The starting design was an antibody Fv that had no well-defined position on its target, a single-stranded DNA-binding protein from Pterygota. All structures and binding outcomes described here came from computation, not from measurement.

Target: MEKTLNEVTLLGRVGGEPQKRGTEEHPVVIFSLATHTNYKYDTGEFVQRTDWHRICVFKPTLRDTVYTYLKKGQRVYVSGRLTYGEIKDEAGNPRTTTAIVADDVIFFQSDSS

Starting design: VH: EVQLQQSGAELVRPGASVKLSCTGSGFRMKLHLTHWVKQRPEQGLEWIGRIFPKINIIKYDPKFQGKATMTADTSSNTAYLQLSSLTSEDTAVYYCARQELPVLEYWGQGTTLTVSS VL: DIVMTQSQKFMSTSVGDRVSVTCKASQNVKKYLAWYQQKPGQSPKALIYSASKRASGVPDRFTGSGSGTDFTLTISNVQSEDLAEYFCQQMFGDTTTFGAGTKLELK

Computed backbone of the complex, before any changes:
Amino acid sequence: MEKTLNEVTLLGRVGGEPQKRGTEEHPVVIFSLATHTNYKYDTGEFVQRTDWHRICVFKPTLRDTVYTYLKKGQRVYVSGRLTYGEIKDEAGNPRTTTAIVADDVIFFQSDSS
Amino acid sequence: EVQLQQSGAELVRPGASVKLSCTGSGFRMKLHLTHWVKQRPEQGLEWIGRIFPKINIIKYDPKFQGKATMTADTSSNTAYLQLSSLTSEDTAVYYCARQELPVLEYWGQGTTLTVSS
Amino acid sequence: DIVMTQSQKFMSTSVGDRVSVTCKASQNVKKYLAWYQQKPGQSPKALIYSASKRASGVPDRFTGSGSGTDFTLTISNVQSEDLAEYFCQQMFGDTTTFGAGTKLELK
Repeated sequence: MEKTLNEVTLLGRVGGEPQKRGTEEHPVVIFSLATHTNYKYDTGEFVQRTDWHRICVFKPTLRDTVYTYLKKGQRVYVSGRLTYGEIKDEAGNPRTTTAIVADDVIFFQSDSS
Repeated sequence: EVQLQQSGAELVRPGASVKLSCTGSGFRMKLHLTHWVKQRPEQGLEWIGRIFPKINIIKYDPKFQGKATMTADTSSNTAYLQLSSLTSEDTAVYYCARQELPVLEYWGQGTTLTVSS
Repeated sequence: DIVMTQSQKFMSTSVGDRVSVTCKASQNVKKYLAWYQQKPGQSPKALIYSASKRASGVPDRFTGSGSGTDFTLTISNVQSEDLAEYFCQQMFGDTTTFGAGTKLELK
């Protein structure tokens, strides 16, 4: 079987309280993570952009740790893999979603500085 | 099994420098926060700092700025604490510890440093 | 700098008793507090994280409580192996600090 690679690493700040989702049989904890990028356009304009990443945690002990400990504004490092899903809107039209499934979450600090 | 093995006891003279080591087994040190903690005889624990080697993020307690230098060699899975301009106040046991949760879950056995003229 | 104060340096107890070790932070650290046990000649051992959560392998007789500035480690049904020094640690700020420790002794 051919080997492939799917790796994502992020360092950013948590946007809100983590939320439990899924079922009792298949639980997941979800949180958002902000990262910043600075752009310089051809016009000379300098713009900072914030990207929000959806982080999903399925691993049992990591999921429980994240739910218990993680707070808004906390600086964290996330490593994992990029995944894609499909949902349907109210009209039944397909819509692509993205998420990062976390393998590790490293807590740097408890509150913003 | 996660273990941290620290280098052996050191006896050094004032003014010298020393480099203490902490080698991890059962995990990749590159992907974890390693803390260093000082304990003087009959005294409590003093936090020196922490290092996250993957992206080289380091934080020192201000009282150890200029005294301590933390580094890591990910190829040997080893963290280092270098102490400079040694004085008798540096005589202590030095621990490395890995943060697992919001707690220092795994500790090395400690390295005794004695600074004596 | 967040100062962690353990007002009692020594506490005397008997096997079977209930004892409480206190720790006070100089400012609000929410629930970002850990407790450690250290026996002579040994490394510290994690007991409690996030003020009240037991670390792996820690017996039920160890319970942590409190938030903000006032924290307590309670040992119910004290055993002879619980005779050790106990340290609190705040993990709230960019830096972390420990209390000076409380030694638990038999009467």

Residues are numbered sequentially along each chain, not by an antibody scheme. Binder residues are marked VH or VL, and unmarked residues belong to the target. Each variant was made from, and compared with, the best design so far, termed the parent.

## Variant 1

Relative to the parent, VH L33W + VL Y32R was predicted to bind worse. The edits enlarged a CDR-H1 side chain and replaced a CDR-L1 ring with a positive charge. Neither design docked convincingly, so contacts could not explain the result.

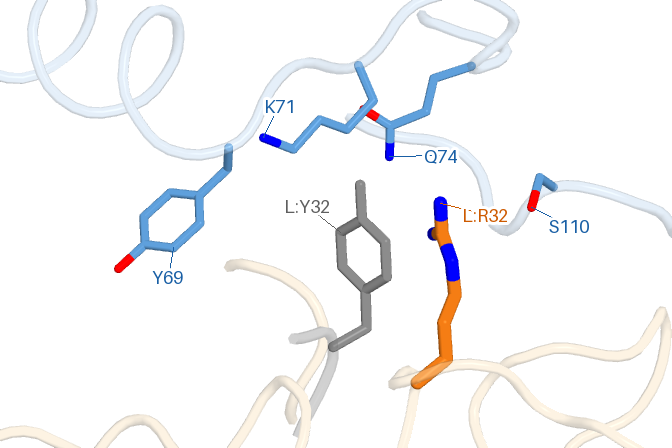
VL Y32R near Y69, K71, Q74 and S110, with the old side chain gray, the new one orange and target residues blue. In every panel, a dashed line is a polar contact in that particular model; the text follows the consensus of the predictions, so the two can differ.

## Variant 2

VH L33K + VL D94S gave a predicted loss of affinity. Adding a lysine to CDR-H1 and removing an acid from CDR-L3 made the loops more positive, but the Fv's placement remained uncertain.

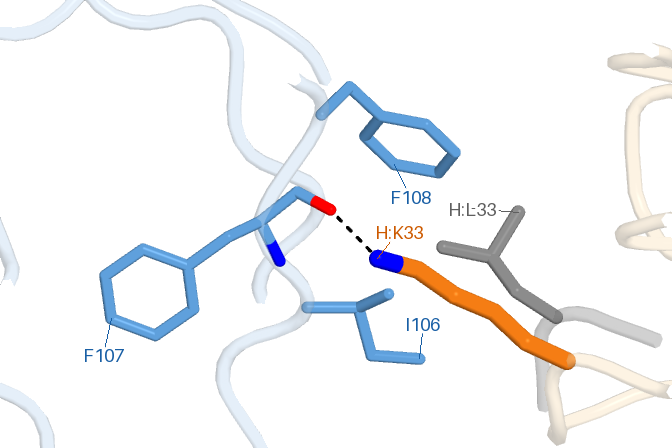
VH L33K near I106, F107 and F108.

## Variant 3

Introducing VH F52L + VL F92S lowered the computed affinity. Aromatic rings in CDR-H2 and CDR-L3 gave way to an aliphatic and a small polar side chain, respectively, and no reliable binding mode emerged.

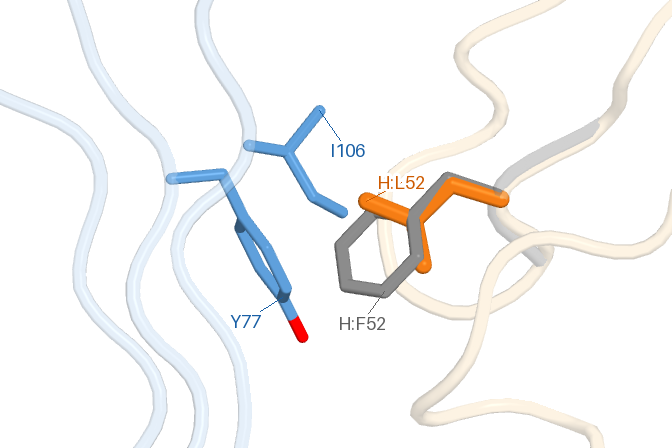
VH F52L near Y77 and I106, with the parent overlaid on the variant's pose.

## Variant 4

Compared with the parent, VH F52S + VH I55E was expected to bind more weakly. Both edits made hydrophobic CDR-H2 positions polar. This may have removed surface suited to burial, although the complex was too poorly defined to show it.

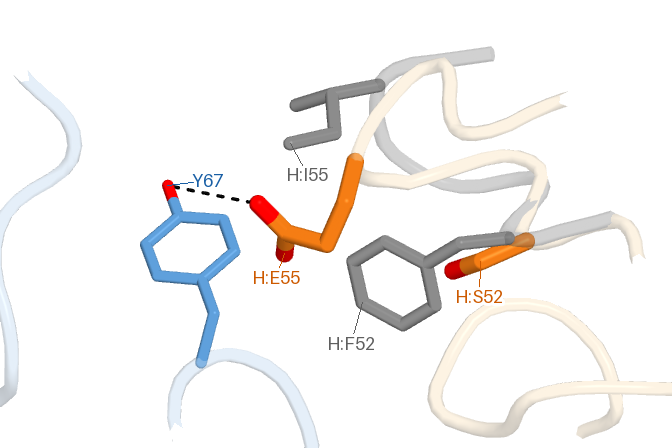
VH F52S + VH I55E near Y67, with the parent overlaid on the variant's pose.

## Variant 5

VH F52G + VL Y32F led to a drop in predicted affinity. CDR-H2 lost a whole side chain and CDR-L1 a hydroxyl, and docking stayed unresolved. Every replacement of VH F52 so far had fared worse, hinting that its ring mattered, but each came with another edit.

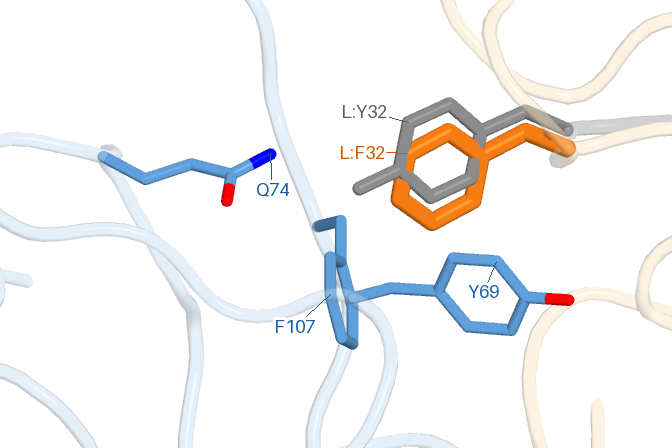
VL Y32F near Y69, Q74 and F107, with the parent overlaid on the variant's pose.

## Variant 6

Introducing VL F92K greatly raised the predicted affinity, and the Fv now took up a defined position. The new CDR-L3 lysine hydrogen-bonded through its backbone to S110 and also bonded to the backbone of S113. A flexible, positive side chain probably suited this polar, acidic end of the target better than a phenyl ring. This variant became the parent.

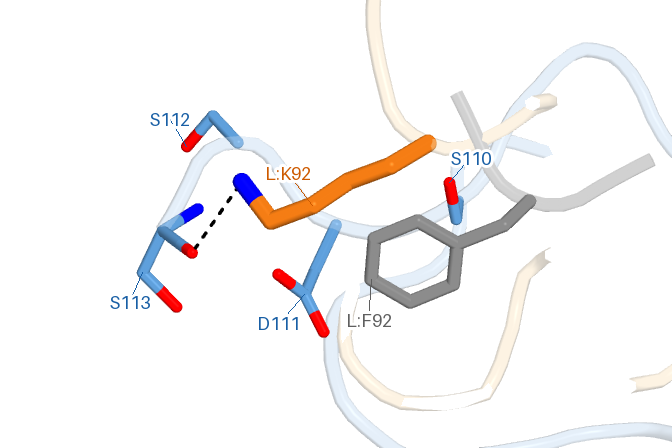
VL F92K beside S110, D111, S112 and S113.

## Variant 7

Relative to the parent, VH H32K + VH P102M was predicted to bind better. In CDR-H1, VH H32 had made no consistent contact, whereas the lysine formed a salt bridge with D104. In CDR-H3, VH P102 had only grazed F107, whereas the longer methionine lay against the helix residue Y69.

Elsewhere, VH L33 moved from F108 to I106, VH L101 moved from T65 to T61, and VH I55 left Y77. VH R50 gained a hydrogen bond to the F108 backbone. Charge pairing and added packing may each have helped, and both edits were carried forward.

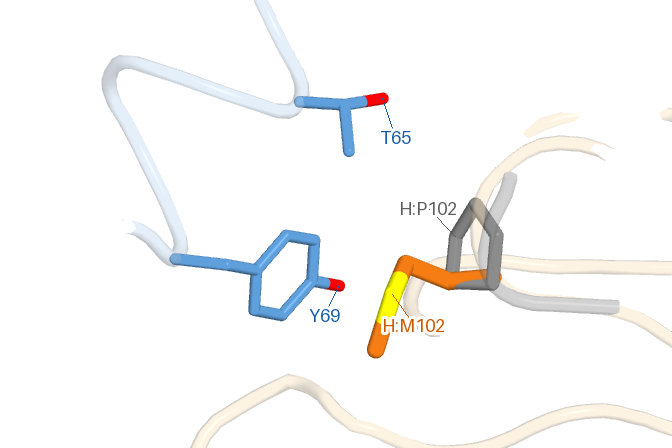
VH P102M near T65 and Y69, with the parent overlaid on the variant's pose.

## Variant 8

VH L101D produced a predicted loss of affinity. The CDR-H3 leucine had rested on helical T61 and L62. Aspartate instead contacted T65 and hydrogen-bonded to it, while VL K92 lost its bond to the S113 backbone. The new polar contact apparently did not make up for the leucine's nonpolar packing.

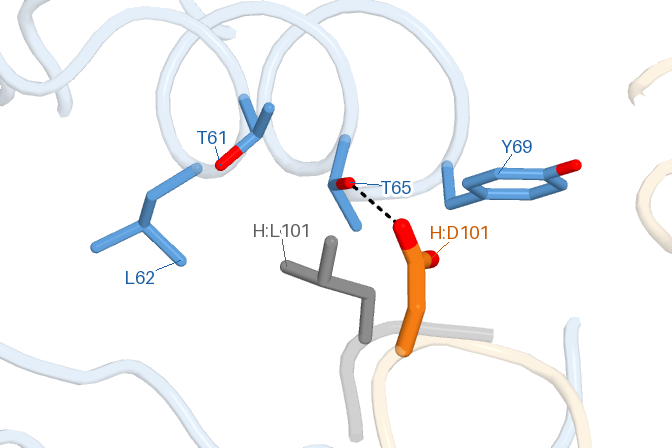
VH L101D among T61, L62, T65 and Y69.

## Variant 9

Introducing VL K31R reduced the modelled affinity. The backbone of this CDR-L1 lysine had hydrogen-bonded to Y69, but the arginine held no lasting contact. VL Y49 gained packing on Y69, while VH R50 lost its bond to F108 and VH L101 left T61 and L62. Although charge was conserved, the broader side chain seemed to unsettle contacts in both chains.

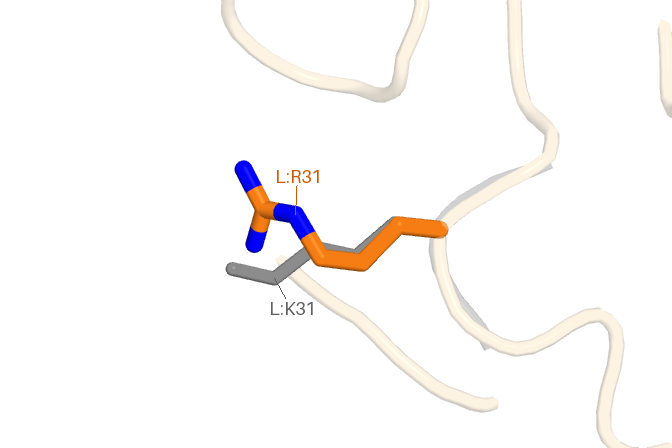
VL K31R, with the parent overlaid on the variant's pose and no target residue close enough to draw.

## Variant 10

Against the parent, VH I57L + VH L101N was predicted to bind far worse. VH I57 in CDR-H2 had leaned on F108, and VH L101 on T61 and L62, but the variant could not be placed reliably. A polar replacement for VH L101 was a plausible cause, as in variant 8, though the altered branching of VH I57L may have contributed.

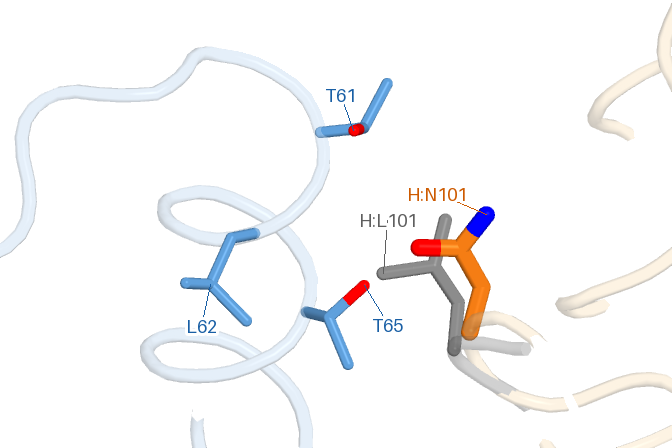
VH L101N near T61, L62 and T65, with the variant overlaid on the parent's pose.

## Variant 11

VH L101F resulted in lower computed affinity. The ring sat on T65 and F107 instead of T61 and L62, and the Fv shifted. VH L33 gained contact with F108, and VH K54 exchanged its hydrogen bond to Y77 for a salt bridge with E7. The links from VH K32 to D104 and from VH R50 to F108 were lost. Hydrophobicity alone thus seemed insufficient at this position, where leucine's size and shape probably mattered too.

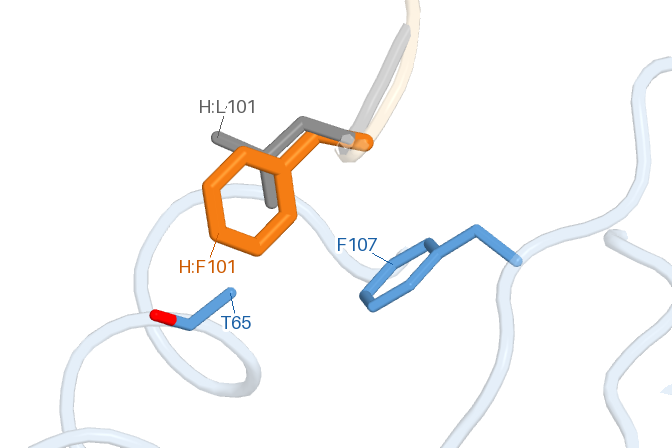
VH L101F near T65 and F107, with the parent overlaid on the variant's pose.

## Variant 12

Introducing VL K92Y + VL G93S weakened predicted binding. In the parent, VL K92 lay against D111 and hydrogen-bonded to the backbones of D111 and S113. Tyrosine instead packed against S110, bonding to it backbone to backbone. VL G93 had brushed S110, and serine did little more, skimming Q109 and S110.

The Fv moved, bringing VH L33 onto F108 and letting VH Q99 bond to the F107 backbone. VH R50 lost its bond to F108, and VH L101 slid from T61 and L62 to T65. Removal of the lysine was the likelier cause, although it was not isolated here.

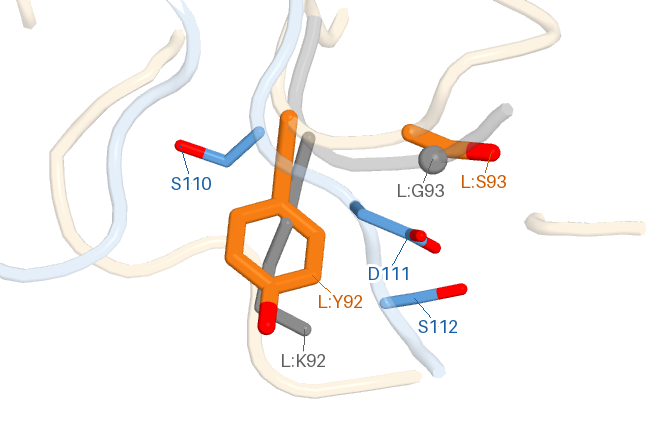
VL K92Y + VL G93S near S110, D111 and S112, with the parent overlaid on the variant's pose.

## Variant 13

Relative to the parent, VH L101T + VL Y32F was expected to bind much more weakly, and its orientation became uncertain. VL Y32 had packed against Y69 and D111 and hydrogen-bonded to D111, which a phenylalanine side chain cannot do. Threonine offered less nonpolar surface than the leucine that had covered T61 and L62. Either change, or both, could have been responsible.

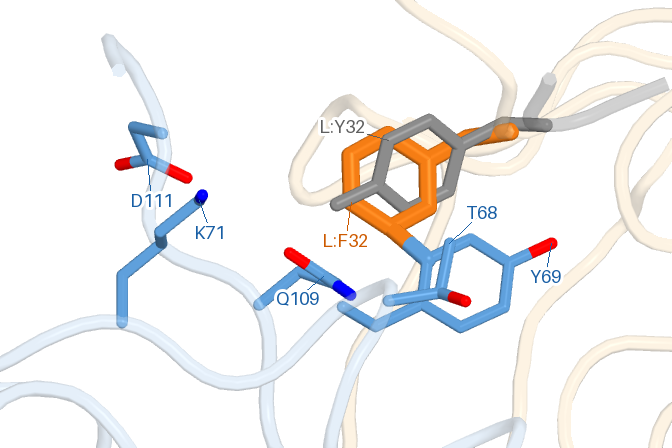
VL Y32F among T68, Y69, K71, Q109 and D111.

## Variant 14

VH L31R + VH K54R gave a predicted gain in affinity. VH L31 in CDR-H1 had made only glancing contact with Y77 and I106, whereas arginine formed a salt bridge with E7. In CDR-H2, VH R54 kept the lysine's packing on Y77 but not its hydrogen bond. VH R28 also paired with E7, while VH E100 came close to the similarly charged D104. Engaging E7 plausibly outweighed that repulsion, though the edits were not tested separately. Both were kept.

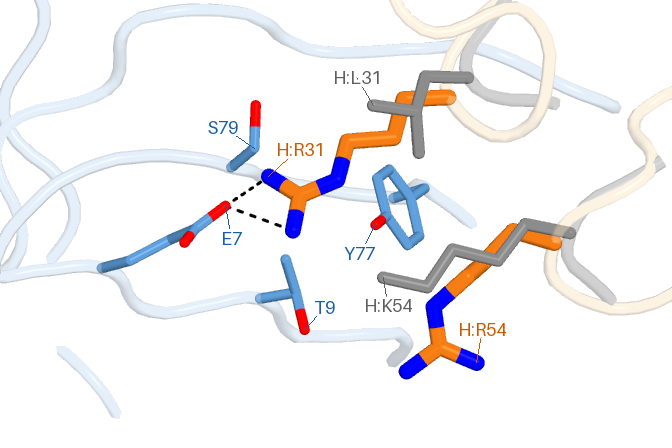
VH L31R + VH K54R near E7, T9, Y77 and S79.

## Variant 15

Introducing VH I55V + VL A51I increased the computed affinity. The smaller valine preserved CDR-H2 packing on the strand residue L11, and neither alanine nor isoleucine at the CDR-L2 position steadily touched the target. Elsewhere, VH I57 gained packing on L11, VH M102 on F107 and VL K30 on D111, while VL S50 lost its packing on Y69. The edited residues' own contacts did not explain the gain, which may have been indirect. This variant became the parent.

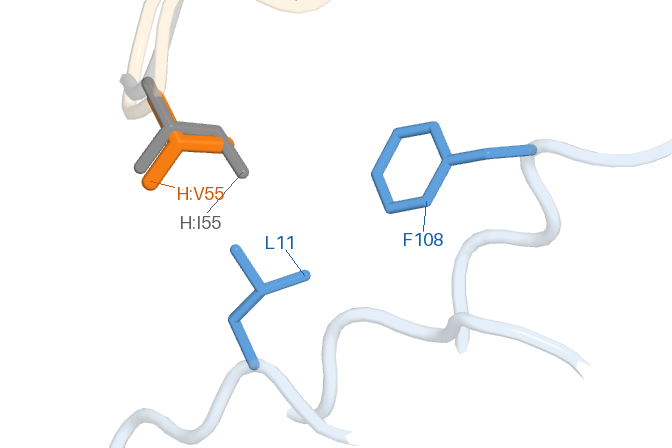
VH I55V near L11 and F108.

## Variant 16

Compared with the parent, VH M102R + VL K53R was predicted to bind worse. VH R102 still lay against Y69 and F107. In CDR-L2, VL K53 had scarcely reached D64, whereas arginine packed against it and formed a salt bridge. The contacts alone therefore did not account for the loss. One possibility was the cost of burying a charge against the aromatic rings that methionine had covered.

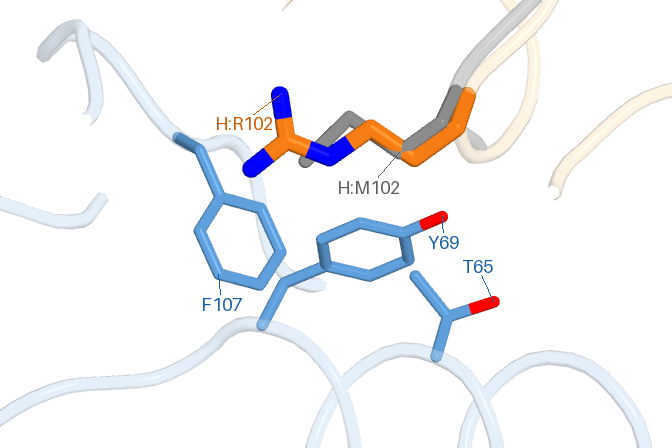
VH M102R near T65, Y69 and F107.

## Variant 17

VH R31T + VH F52V brought a large loss of predicted affinity, and the Fv no longer had a clear binding mode. Threonine could not reproduce the salt bridge from VH R31 to E7, and valine was probably too small to span Y77, I106 and F108 as VH F52 had. Their separate effects were unknown.

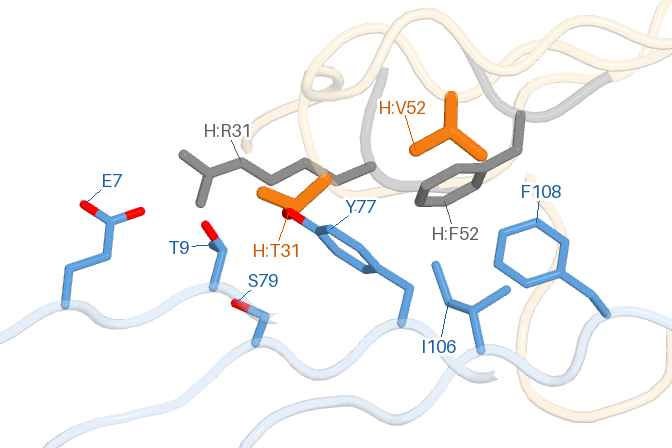
VH R31T + VH F52V near E7, T9, Y77, S79, I106 and F108.

## The resulting design

Variant 15 was the best overall, with a confidently modelled interface and far better predicted binding than the starting design. It carried VH L31R + H32K + K54R + I55V + P102M and VL A51I + F92K.

Final design: VH: EVQLQQSGAELVRPGASVKLSCTGSGFRMKRKLTHWVKQRPEQGLEWIGRIFPRVNIIKYDPKFQGKATMTADTSSNTAYLQLSSLTSEDTAVYYCARQELMVLEYWGQGTTLTVSS VL: DIVMTQSQKFMSTSVGDRVSVTCKASQNVKKYLAWYQQKPGQSPKALIYSISKRASGVPDRFTGSGSGTDFTLTISNVQSEDLAEYFCQQMKGDTTTFGAGTKLELK

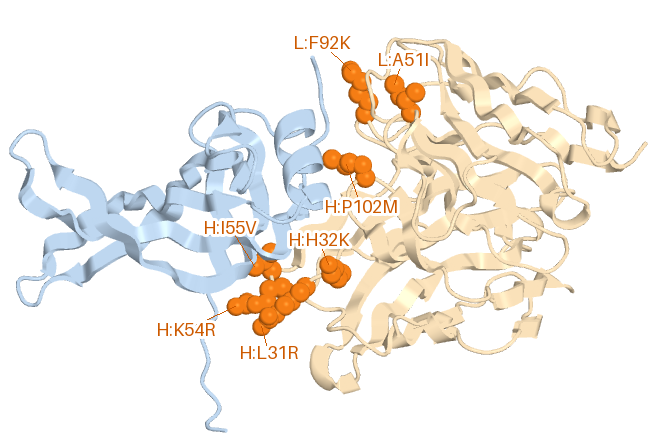
The final complex, with the target pale blue, the binder pale orange and side chains that differ from the start shown as orange spheres.

The predictions favored a hydrophobic center with charged and polar contacts around it. On the target's strands, aromatic VH F52 and aliphatic VH L33, VH V55 and VH I57 together covered L11, Y77, I106 and F108. VH R54 rested on Y77, and VH R50 bonded to the F108 backbone. Over the helical surface, medium-sized nonpolar side chains were preferred, with VH L101 on T61, L62 and T65, and VH M102 reaching from Y69 to F107.

Around this center, the favored design paired positive side chains with target acids: VH R31 with E7, VH K32 with D104 and VL K30 with D111. The target's polar end called for hydrogen-bonding partners, above all VL K92, whose introduction alone gave a large predicted gain. It was joined by VL Y32 at D111 and VL D94 at S110, while VL K31 and VL S50 bonded to Y69.

The predictions argued against an acidic or aromatic replacement for VH L101, and against arginine in place of VL K31. Less certainly, because the edits came in pairs, they disfavored shrinking VH F52, placing a neutral polar residue at VH L101, charging VH M102, removing the VL Y32 hydroxyl, or giving up the charge of VH R31 or VL K92.